# Mutating a nanobody against a Nocardioides sensor histidine kinase

The target is a sensor histidine kinase from Nocardioides, possibly a single domain of it.

Target sequence: MLTTVNADSDRLSRLIAELLDVARIDTGRLSLFPRPADLEVLVQRVVESVRAGTSRPVVLLVSRPLPEAHVDPDKFTQVITNLIENGIRHGEGVVSVSLAALPAEADFSGVLLTVDDEGDGIPEEMRRRVFTKFWKHGERGGSGLGMYIVNGLVRAHGGVLTIDDSPAGGARISIAWPQDDRRQM

Starting nanobody, numbered sequentially along the chain: QVQLQESGGGLVQPGGSLRLSCAASGSTFADSVFGWYRQDPGKGRELVALILPDGETYYAGSVKGRFTISRDNAKNTVYLEMSSLKPEDTAVYYCNAYRLGPGFELKHFWGQGTQVTVSS

A model of the two together, with the target as the first chain:
């Protein structure tokens, strides 16, 4: 009885925090404190934390050297945590997180972060809808705000988020994180 | 590119053992993640076991305690030791390798598969 009440209170608190983030995104009042950061260090911490809570393999692959990226570390951590948890919740098999320097032909210098799962993927016709508020797929969806918040945070950093088919058969979510401040005008 | 060749499949009775091998050629073996997957007819592929470059391993719950994955970097070979085999383990077993390729792409390479049949 007490455990159920505490779990429900925790879920409500998380939903409230997410709704506040959504409101800040919608009104342009999102406060970011970006600075040069080592994304490998941040991602490694998240991967270690998530591994403790799941039996699913979560693998980090890094192509070194990496430049620093200009990110708010707390907001970046929120983004990667949401992506990994989404891969665990909706996928099967391995969740792979990859870091590499953006290629020389990219529009800007920075880091490419990719999260791949081995589930059913995200159909092309659904890829625009995934970023809408309260979008859920199946009965196991959370609040439906996670991907909306992820997209808002990535755009606020001047990054670019894409969804593709994973070579592993599931979804691939890729984020290009700029090395320098590229906030949109 | 990476070429993978599986061997060691066959017919065994329940409770028996097999050792699958996956010889890798073409690319840097030491940086790759290797996995064994299996597929029944009419089903998707299931992750069976995974081994990371640093030697860390993962196993599907259905095989944990019965199967052991290992790698020998000197021989560019990955192994799956299977013991206490059950009829449910009957499948085509595929070796998979992946790593970050040139230009940041996560690239997967697959072998041709080897049949394991557990039947009395």
């Amino acid at each position: 009885m007490l455990t159920t009440v505490n779990a429900d209170s925790d879920r409500l608190s998380r939903l409230i925090a997410e709704l506040l983030d959504v409101a800040r995104i919608d009104t342009g009042r999102l406060s970011l404190f970006p600075r040069p950061a080592d994304l490998e260090v941040l991602v490694q911490r998240v991967v270690e934390s998530v591994r403790a809570g799941t039996s699913r393999p979560v693998v980090l692959l890094v192509s070194r050297p990496l430049p620093e990226a200009h990110v708010d570390p707390d907001k970046f951590t929120q983004v990667i945590t949401n992506l990994i948890e989404n891969g665990i919740r909706h996928g099967e098999g391995v969740v792979s997180v990859s870091l590499a320097a953006l290629p020389a032909e990219a529009d800007f210098s920075g880091v490419l972060l990719t999260v791949d799962d081995e589930g059913d993927g995200i159909p092309e016709e659904m890829r625009r809808r995934v970023f809408t508020k309260f979008w859920k797929h199946g009965e196991r969806g959370g609040s439906g705000l996670g991907m909306y918040i992820v997209n808002g945070l990535v755009r606020a950093h001047g990054g670019v988020l894409t969804i593709d088919d994973s070579p592993a058969g599931g979804a691939r979510i890729s984020i290009a994180w700029p090395q320098d401040d590229r906030r949109q005008m | 590119q990476v070429q993978l060749q599986e061997s060691g499949g066959g017919l065994v009775q329940p409770g028996g053992s097999l050792r699958l091998s996956c010889a890798a050629s073409g690319s840097t073996f030491a940086d790759s993640v290797f996995g064994w997957y299996r597929q029944d007819p009419g089903k998707g592929r299931e992750l069976v076991a995974l081994i990371l470059p640093d030697g860390e391993t993962y196993y599907a719950g259905s095989v944990k305690g019965r199967f052991t994955i290992s790698r020998d970097n000197a021989k560019n070979t990955v192994y799956l030791e299977m013991s206490s085999l059950k009829p449910e383990d009957t499948a085509v077993y595929y070796c998979n390798a992946y790593r970050l390729g040139p230009g940041f792409e996560l690239k997967h390479f697959w072998g041709q598969g080897t049949q394991v049949t557990v039947s009395s």

Nothing here has been measured; the structures and all effects on binding are a model's predictions.

## Step 1: H108Y

H108, in the binder's CDR3, rests against the target loop residues P167 and A168. Given H108Y, the model expects improved binding.

Tyrosine keeps both partners, and binder E56 picks up a salt bridge to target R51. The larger ring probably covers the nonpolar loop better. This design becomes the current lead.

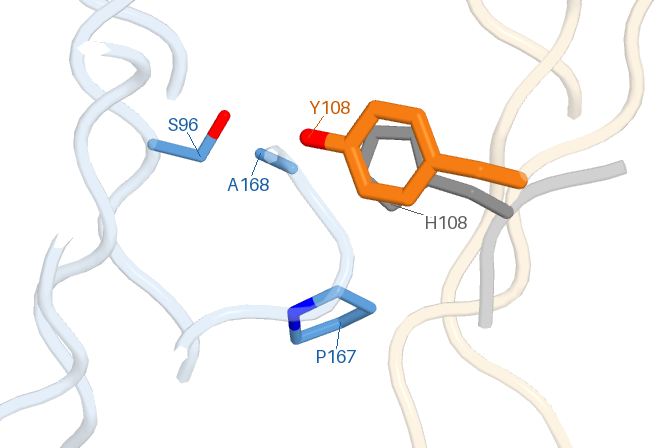
H108Y near target S96, P167 and A168, with the old side chain gray, the new one orange and target residues blue. These views use one predicted model apiece and draw its polar contacts as dashes; the text counts only contacts that most of the models share.

## Step 2: L106I

Nearby in CDR3, L106 lies against target D116. The binder bearing L106I is predicted to engage the target less tightly than the current lead does.

Isoleucine leaves D116 for target L61. That looks like a reasonable hydrophobic pairing, so the contacts do not explain the loss. Leucine stays.

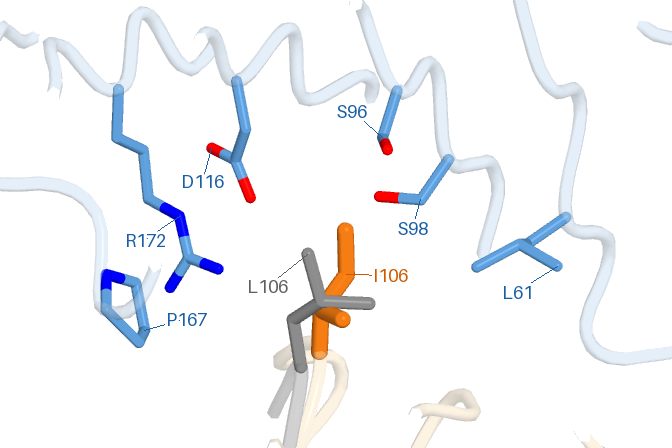
L106I with target L61, S96, S98 and D116.

## Step 3: Y98R

Y98 in CDR3 leans on target L61 and hydrogen-bonds to S96. In the model, Y98R appears to improve binding greatly.

Arginine preserves the S96 bond, lies along target V94 and forms a salt bridge with E118. Binder L106 now reaches target L61 and makes a backbone hydrogen bond to R172, while binder Y108 bonds to target D116. Placing a positive charge beside E118 plausibly drives the gain and helps seat the rest of the loop. Y98R is carried forward.

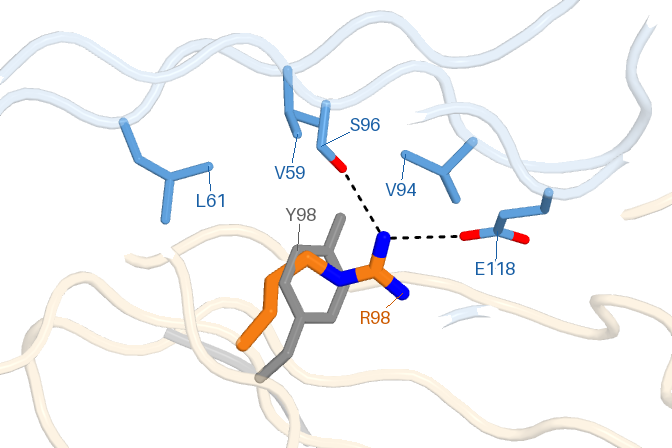
Y98R with target L61, V94, S96 and E118.

## Step 4: Y58E

In the current lead, Y58 of CDR2 sits against target P57. The binder bearing Y58E is predicted to underperform that lead by a wide margin.

Glutamate still touches P57, but is presumably a poor substitute for an aromatic ring against proline. CDR3 changes too: R98 loses its bond to target S96, and Y108 trades target D116 for E118. The mutation is dropped.

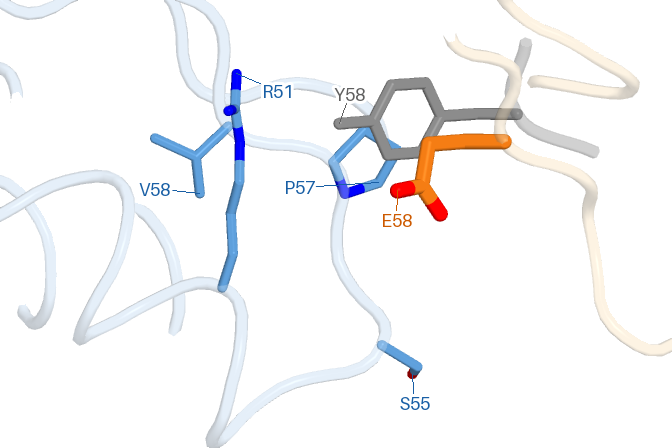
Y58E with target R51, S55, P57 and V58.

## Step 5: F104Y

F104 in CDR3 contacts target A100 and P103. Given F104Y, the model expects essentially unaltered binding.

The ring keeps A100 and exchanges P103 for target S63. The added hydroxyl finds no hydrogen bond, which may be why it brings no benefit. The current lead stands.

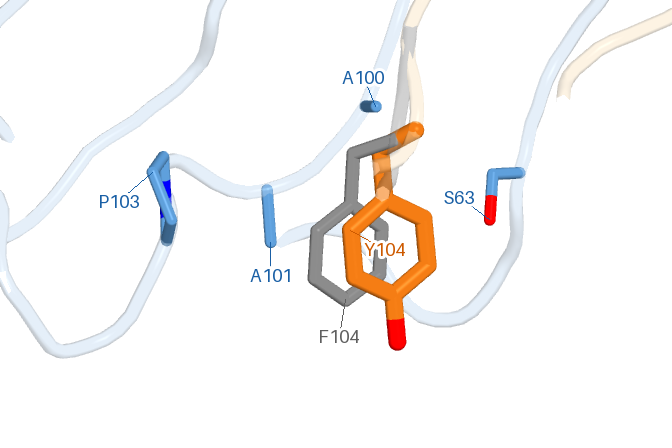
F104Y with target S63, A100 and P103.

## Step 6: Y108V

Binder Y108 now hydrogen-bonds to target D116 and lies across D116, P167 and A168. With Y108V, the binder is predicted to hold the target about as tightly as the current lead does.

Valine retains P167 and A168 but gives up D116, and binder L106 slips off target L61. A compact hydrophobic contact with the loop seems sufficient in this background. With nothing gained, tyrosine stays.

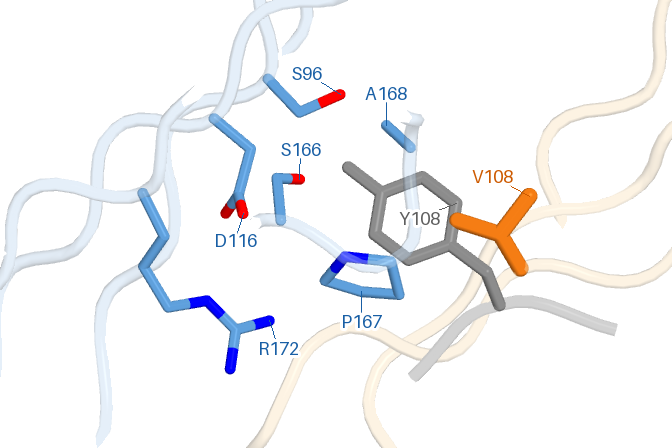
Y108V with target D116, P167 and A168.

## Step 7: E56Q/T57E/R99Y/L106I

E56 and T57 in CDR2 have no stable target partner at this point. In CDR3, R99 grazes target L61, while L106 contacts L61 and bonds through its backbone to R172. Together, the four mutations appear to improve modelled binding.

I106 keeps the R172 bond and spreads over target L61, S96 and S98. Binder Q56 only brushes target R51, binder E57 and Y99 make no lasting contact, and F104 shifts from target A100 to L112. The broader fit of isoleucine on the strands is a tempting explanation, but L106I alone was unfavorable before R98 arrived, and no single mutation can take the credit. All four enter the current lead.

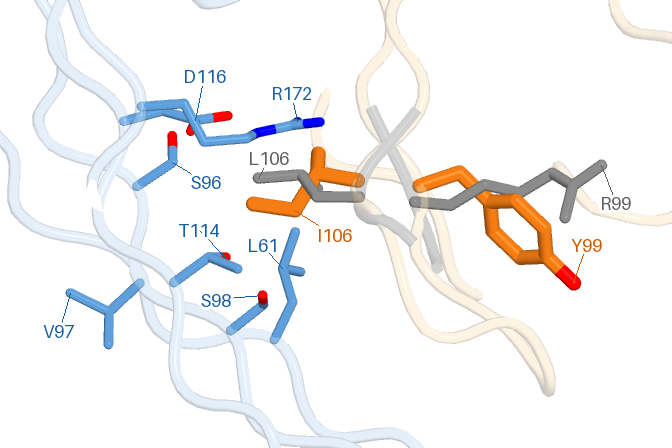
L106I and R99Y with target L61, S96, S98 and R172.

## Step 8: L52M/R98L/L100R/G103A

Binder L52 touches target V59, and R98 engages target V94, S96 and E118. Binder L100 covers target L61, V62, S63 and S98, while the G103 backbone bonds to S63. The binder bearing these mutations is predicted to fall far short of the current lead.

The model cannot place it reliably, so there are no new contacts to read. Removing the charge that pairs with E118 and putting one on a partly hydrophobic patch are both plausible causes. None of the four is kept.

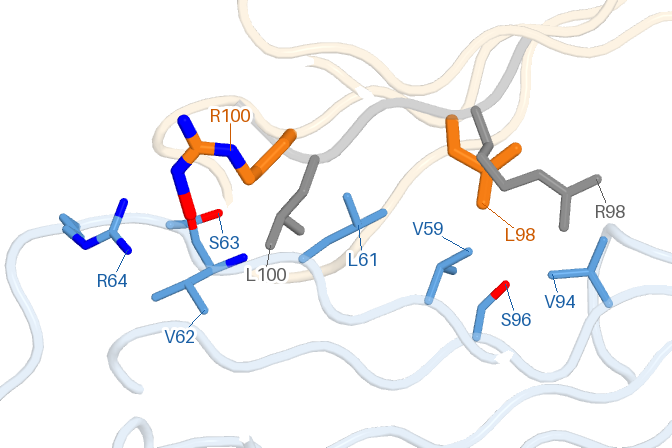
L100R and R98L with target L61, V62, S63, V94 and S96.

## Step 9: Y108H

This mutation restores the starting histidine where binder Y108 bonds to target D116 and covers P167 and A168. Given Y108H, the model expects sharply diminished binding.

Histidine holds only P167, and binder F104 moves from target L112 back to A100. The smaller, more polar ring seems a poorer match for this loop, in agreement with step 1. Tyrosine is retained.

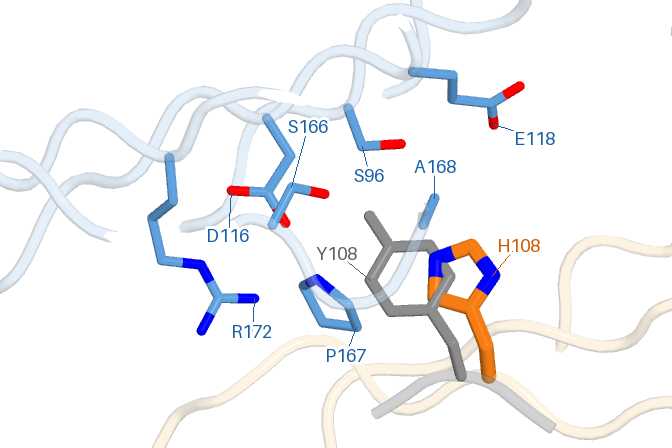
Y108H with target D116, P167 and A168.

## Step 10: L100I

L100 in CDR3 spans target L61, V62, S63 and S98. The L100I binder is predicted to engage the target about as tightly as the current lead.

Isoleucine loses S98 but keeps the rest, suggesting that this strand surface accepts either aliphatic shape. The lead is unchanged.

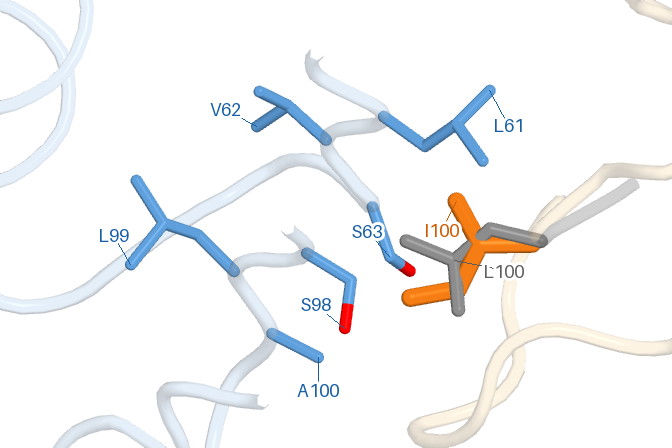
L100I with target L61, V62, S63 and S98.

## Step 11: L50S/L52W/F104W/I106Y

In CDR2, L50 rests on target P57 and V94, and L52 on V59. In CDR3, F104 meets target P103 and L112, and I106 lies over L61, S96 and S98. In the model, this combination appears to impair binding severely.

No dependable binding geometry emerges. Serine removes hydrophobic surface while three bulkier aromatics may crowd the interface, though their effects cannot be separated. The set is discarded.

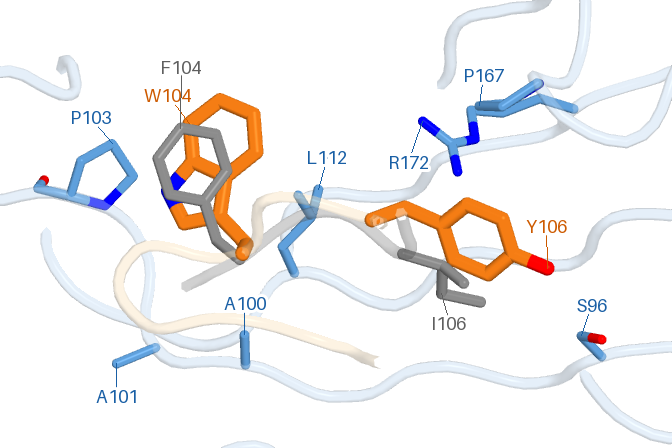
I106Y and F104W with target S96, P103, L112 and R172.

## Step 12: L100I/G103A/F104N/Y108R

All four sites are in CDR3: L100 and G103 meet the target around S63, F104 at P103 and L112, and Y108 at D116, P167 and A168. This binder is predicted to perform much worse than the current lead.

Its position on the target is uncertain. Since L100I alone is tolerated, suspicion falls on losing two aromatic rings, or on restricting the backbone at the glycine. Nothing is carried forward.

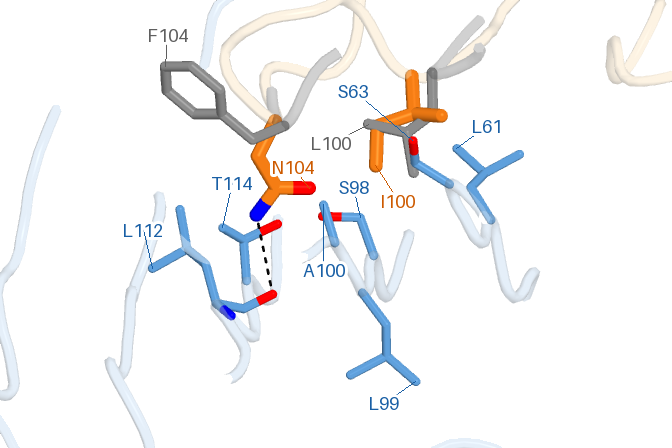
L100I and F104N with target L61, S63, S98 and L112.

## Step 13: R98Y

Binder R98, which lies on target V94, bonds to S96 and pairs with E118, reverts to tyrosine. Given R98Y, the model expects much weaker binding.

Tyrosine keeps the S96 bond and returns to target L61, but the salt bridge is gone. Binder I106 loses target S96 and R172, and Y108 loses its bond to D116. This largely reverses step 3, supporting the idea that arginine organizes its neighbors. R98 stays.

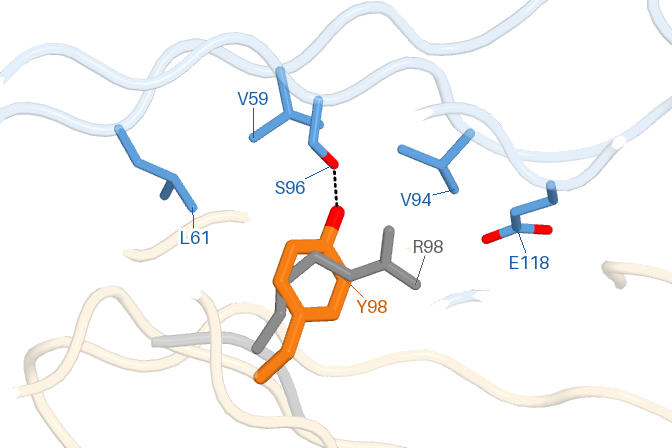
R98Y with target L61, V94, S96 and E118.

## Step 14: L50G/Y58F/R98K/I106W

Binder L50 and Y58 share target P57, with Y58 also hydrogen-bonded to R51 in this lead. Binder R98 pairs with target E118, and I106 covers target L61, S96 and S98. The mutated binder is predicted to engage far less tightly than the current lead.

The model settles on no trustworthy complex. Y58F and R98K are chemically conservative, but they come with a deleted side chain at 50 and a much larger one at 106, so neither can be judged alone. All four are dropped.

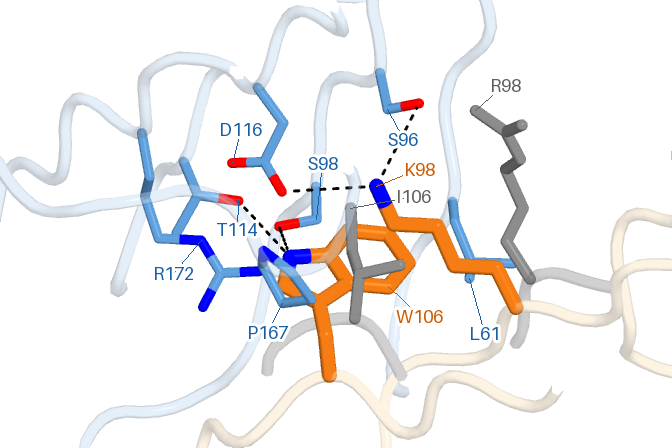
I106W and R98K with target L61, S96, S98, D116 and R172.

## Step 15: K107R

K107 sits between two interface residues of CDR3 but has no persistent target contact itself. K107R appears to have little or no effect on predicted binding.

Arginine finds no partner either and preserves the charge, which probably explains the indifference. Lysine remains.

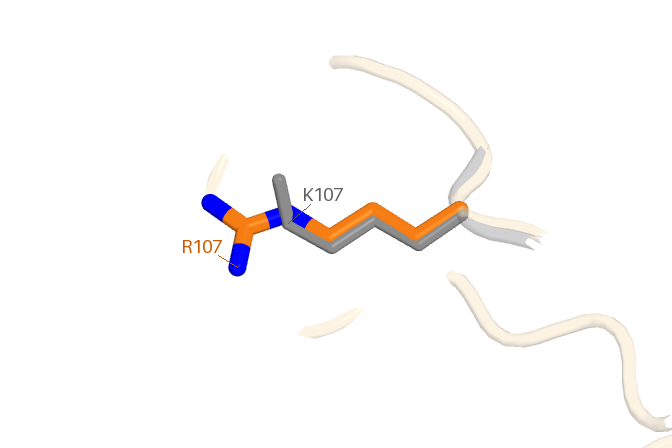
K107R, with no target residue close enough to be drawn.

## Step 16: Y108F

Y108F removes the hydroxyl from the binder tyrosine that bonds to target D116 and covers P167 and A168. The resulting binder is predicted to underperform the current lead heavily.

Phenylalanine keeps the loop contacts but loses D116, and binder F104 again swaps target L112 for A100. The missing hydrogen bond is the obvious suspect, yet valine did without it in step 6. Perhaps a ring here needs that anchor, or the bond matters more after the step 7 mutations. Tyrosine is kept.

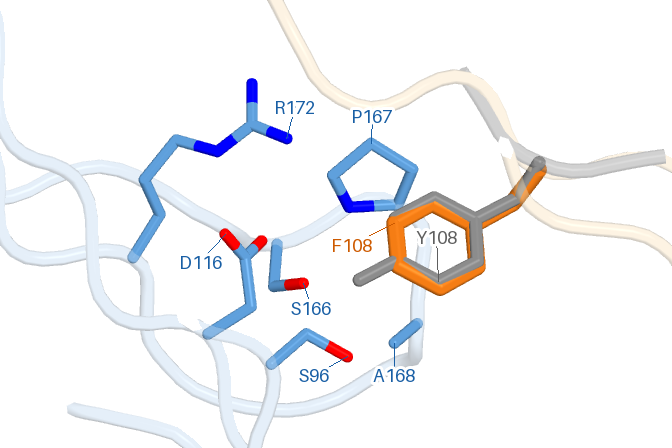
Y108F with target D116, P167 and A168.

## Step 17: R98A/F104Y/E105D/I106L

Binder R98 and E105 form salt bridges with target E118 and R172, respectively. F104 contacts target P103 and L112, and I106 target L61, S96, S98 and R172. Given these four mutations, the model expects greatly diminished binding.

A98 and D105 both lose steady contact with the target, and L106 keeps only L61. Binder Y104 adds target A100, while Y108 moves its hydrogen bond from target D116 to S96. Losing both salt bridges probably contributes, consistent with step 13, though no mutation is isolated here. The current lead stands.

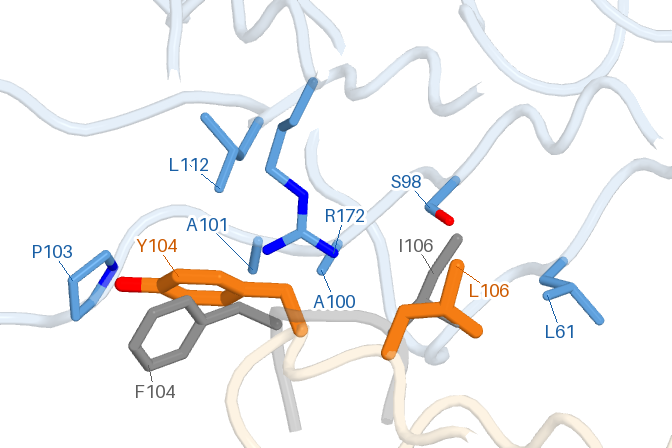
I106L and F104Y with target L61, A100, P103, L112 and R172.

## The final design: E56Q/T57E/Y98R/R99Y/L106I/H108Y

The best design is the lead from step 7, which includes the mutations of steps 1 and 3. It is predicted to bind far better than the starting nanobody, and its interface is modelled with confidence.

Final sequence: QVQLQESGGGLVQPGGSLRLSCAASGSTFADSVFGWYRQDPGKGRELVALILPDGQEYYAGSVKGRFTISRDNAKNTVYLEMSSLKPEDTAVYYCNARYLGPGFEIKYFWGQGTQVTVSS

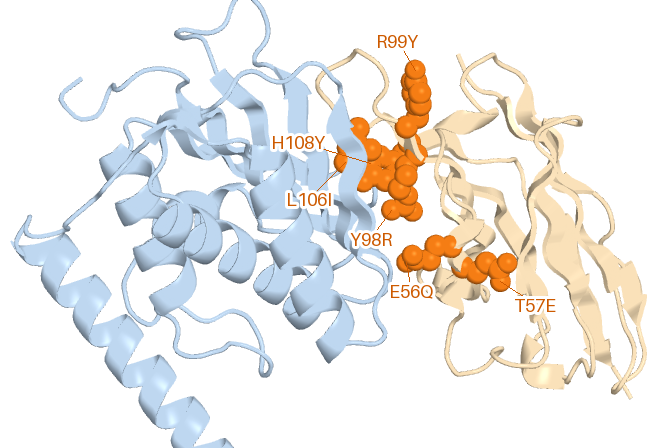
The final complex, with the target pale blue, the binder pale orange and side chains that differ from the start as orange spheres.

## What this target wants from a binder

The predictions favor hydrophobic cover for the target's strands, together with polar partners for its charged residues. The clearest preferences are arginine at binder position 98, paired with target E118, and tyrosine at 108, spanning target D116, P167 and A168. Position 100 takes leucine or isoleucine, and 104 phenylalanine or tyrosine. Isoleucine at 106 fits the final design, although it is unfavorable in an earlier one.

Unchanged residues carry the rest of the modelled interface. Binder L47, L50 and L52 cover the patch around target P57, V59 and V94, and the Y58 ring rests on P57. Binder Y37 bonds to target E118, E105 pairs with target R172, and the backbone of binder residues 101 to 103 holds target S63.

The predictions argue against giving up R98, placing glutamate at 58, or using histidine or phenylalanine at 108. They also disfavor combinations that shrink, enlarge or charge several hydrophobic contact residues at once.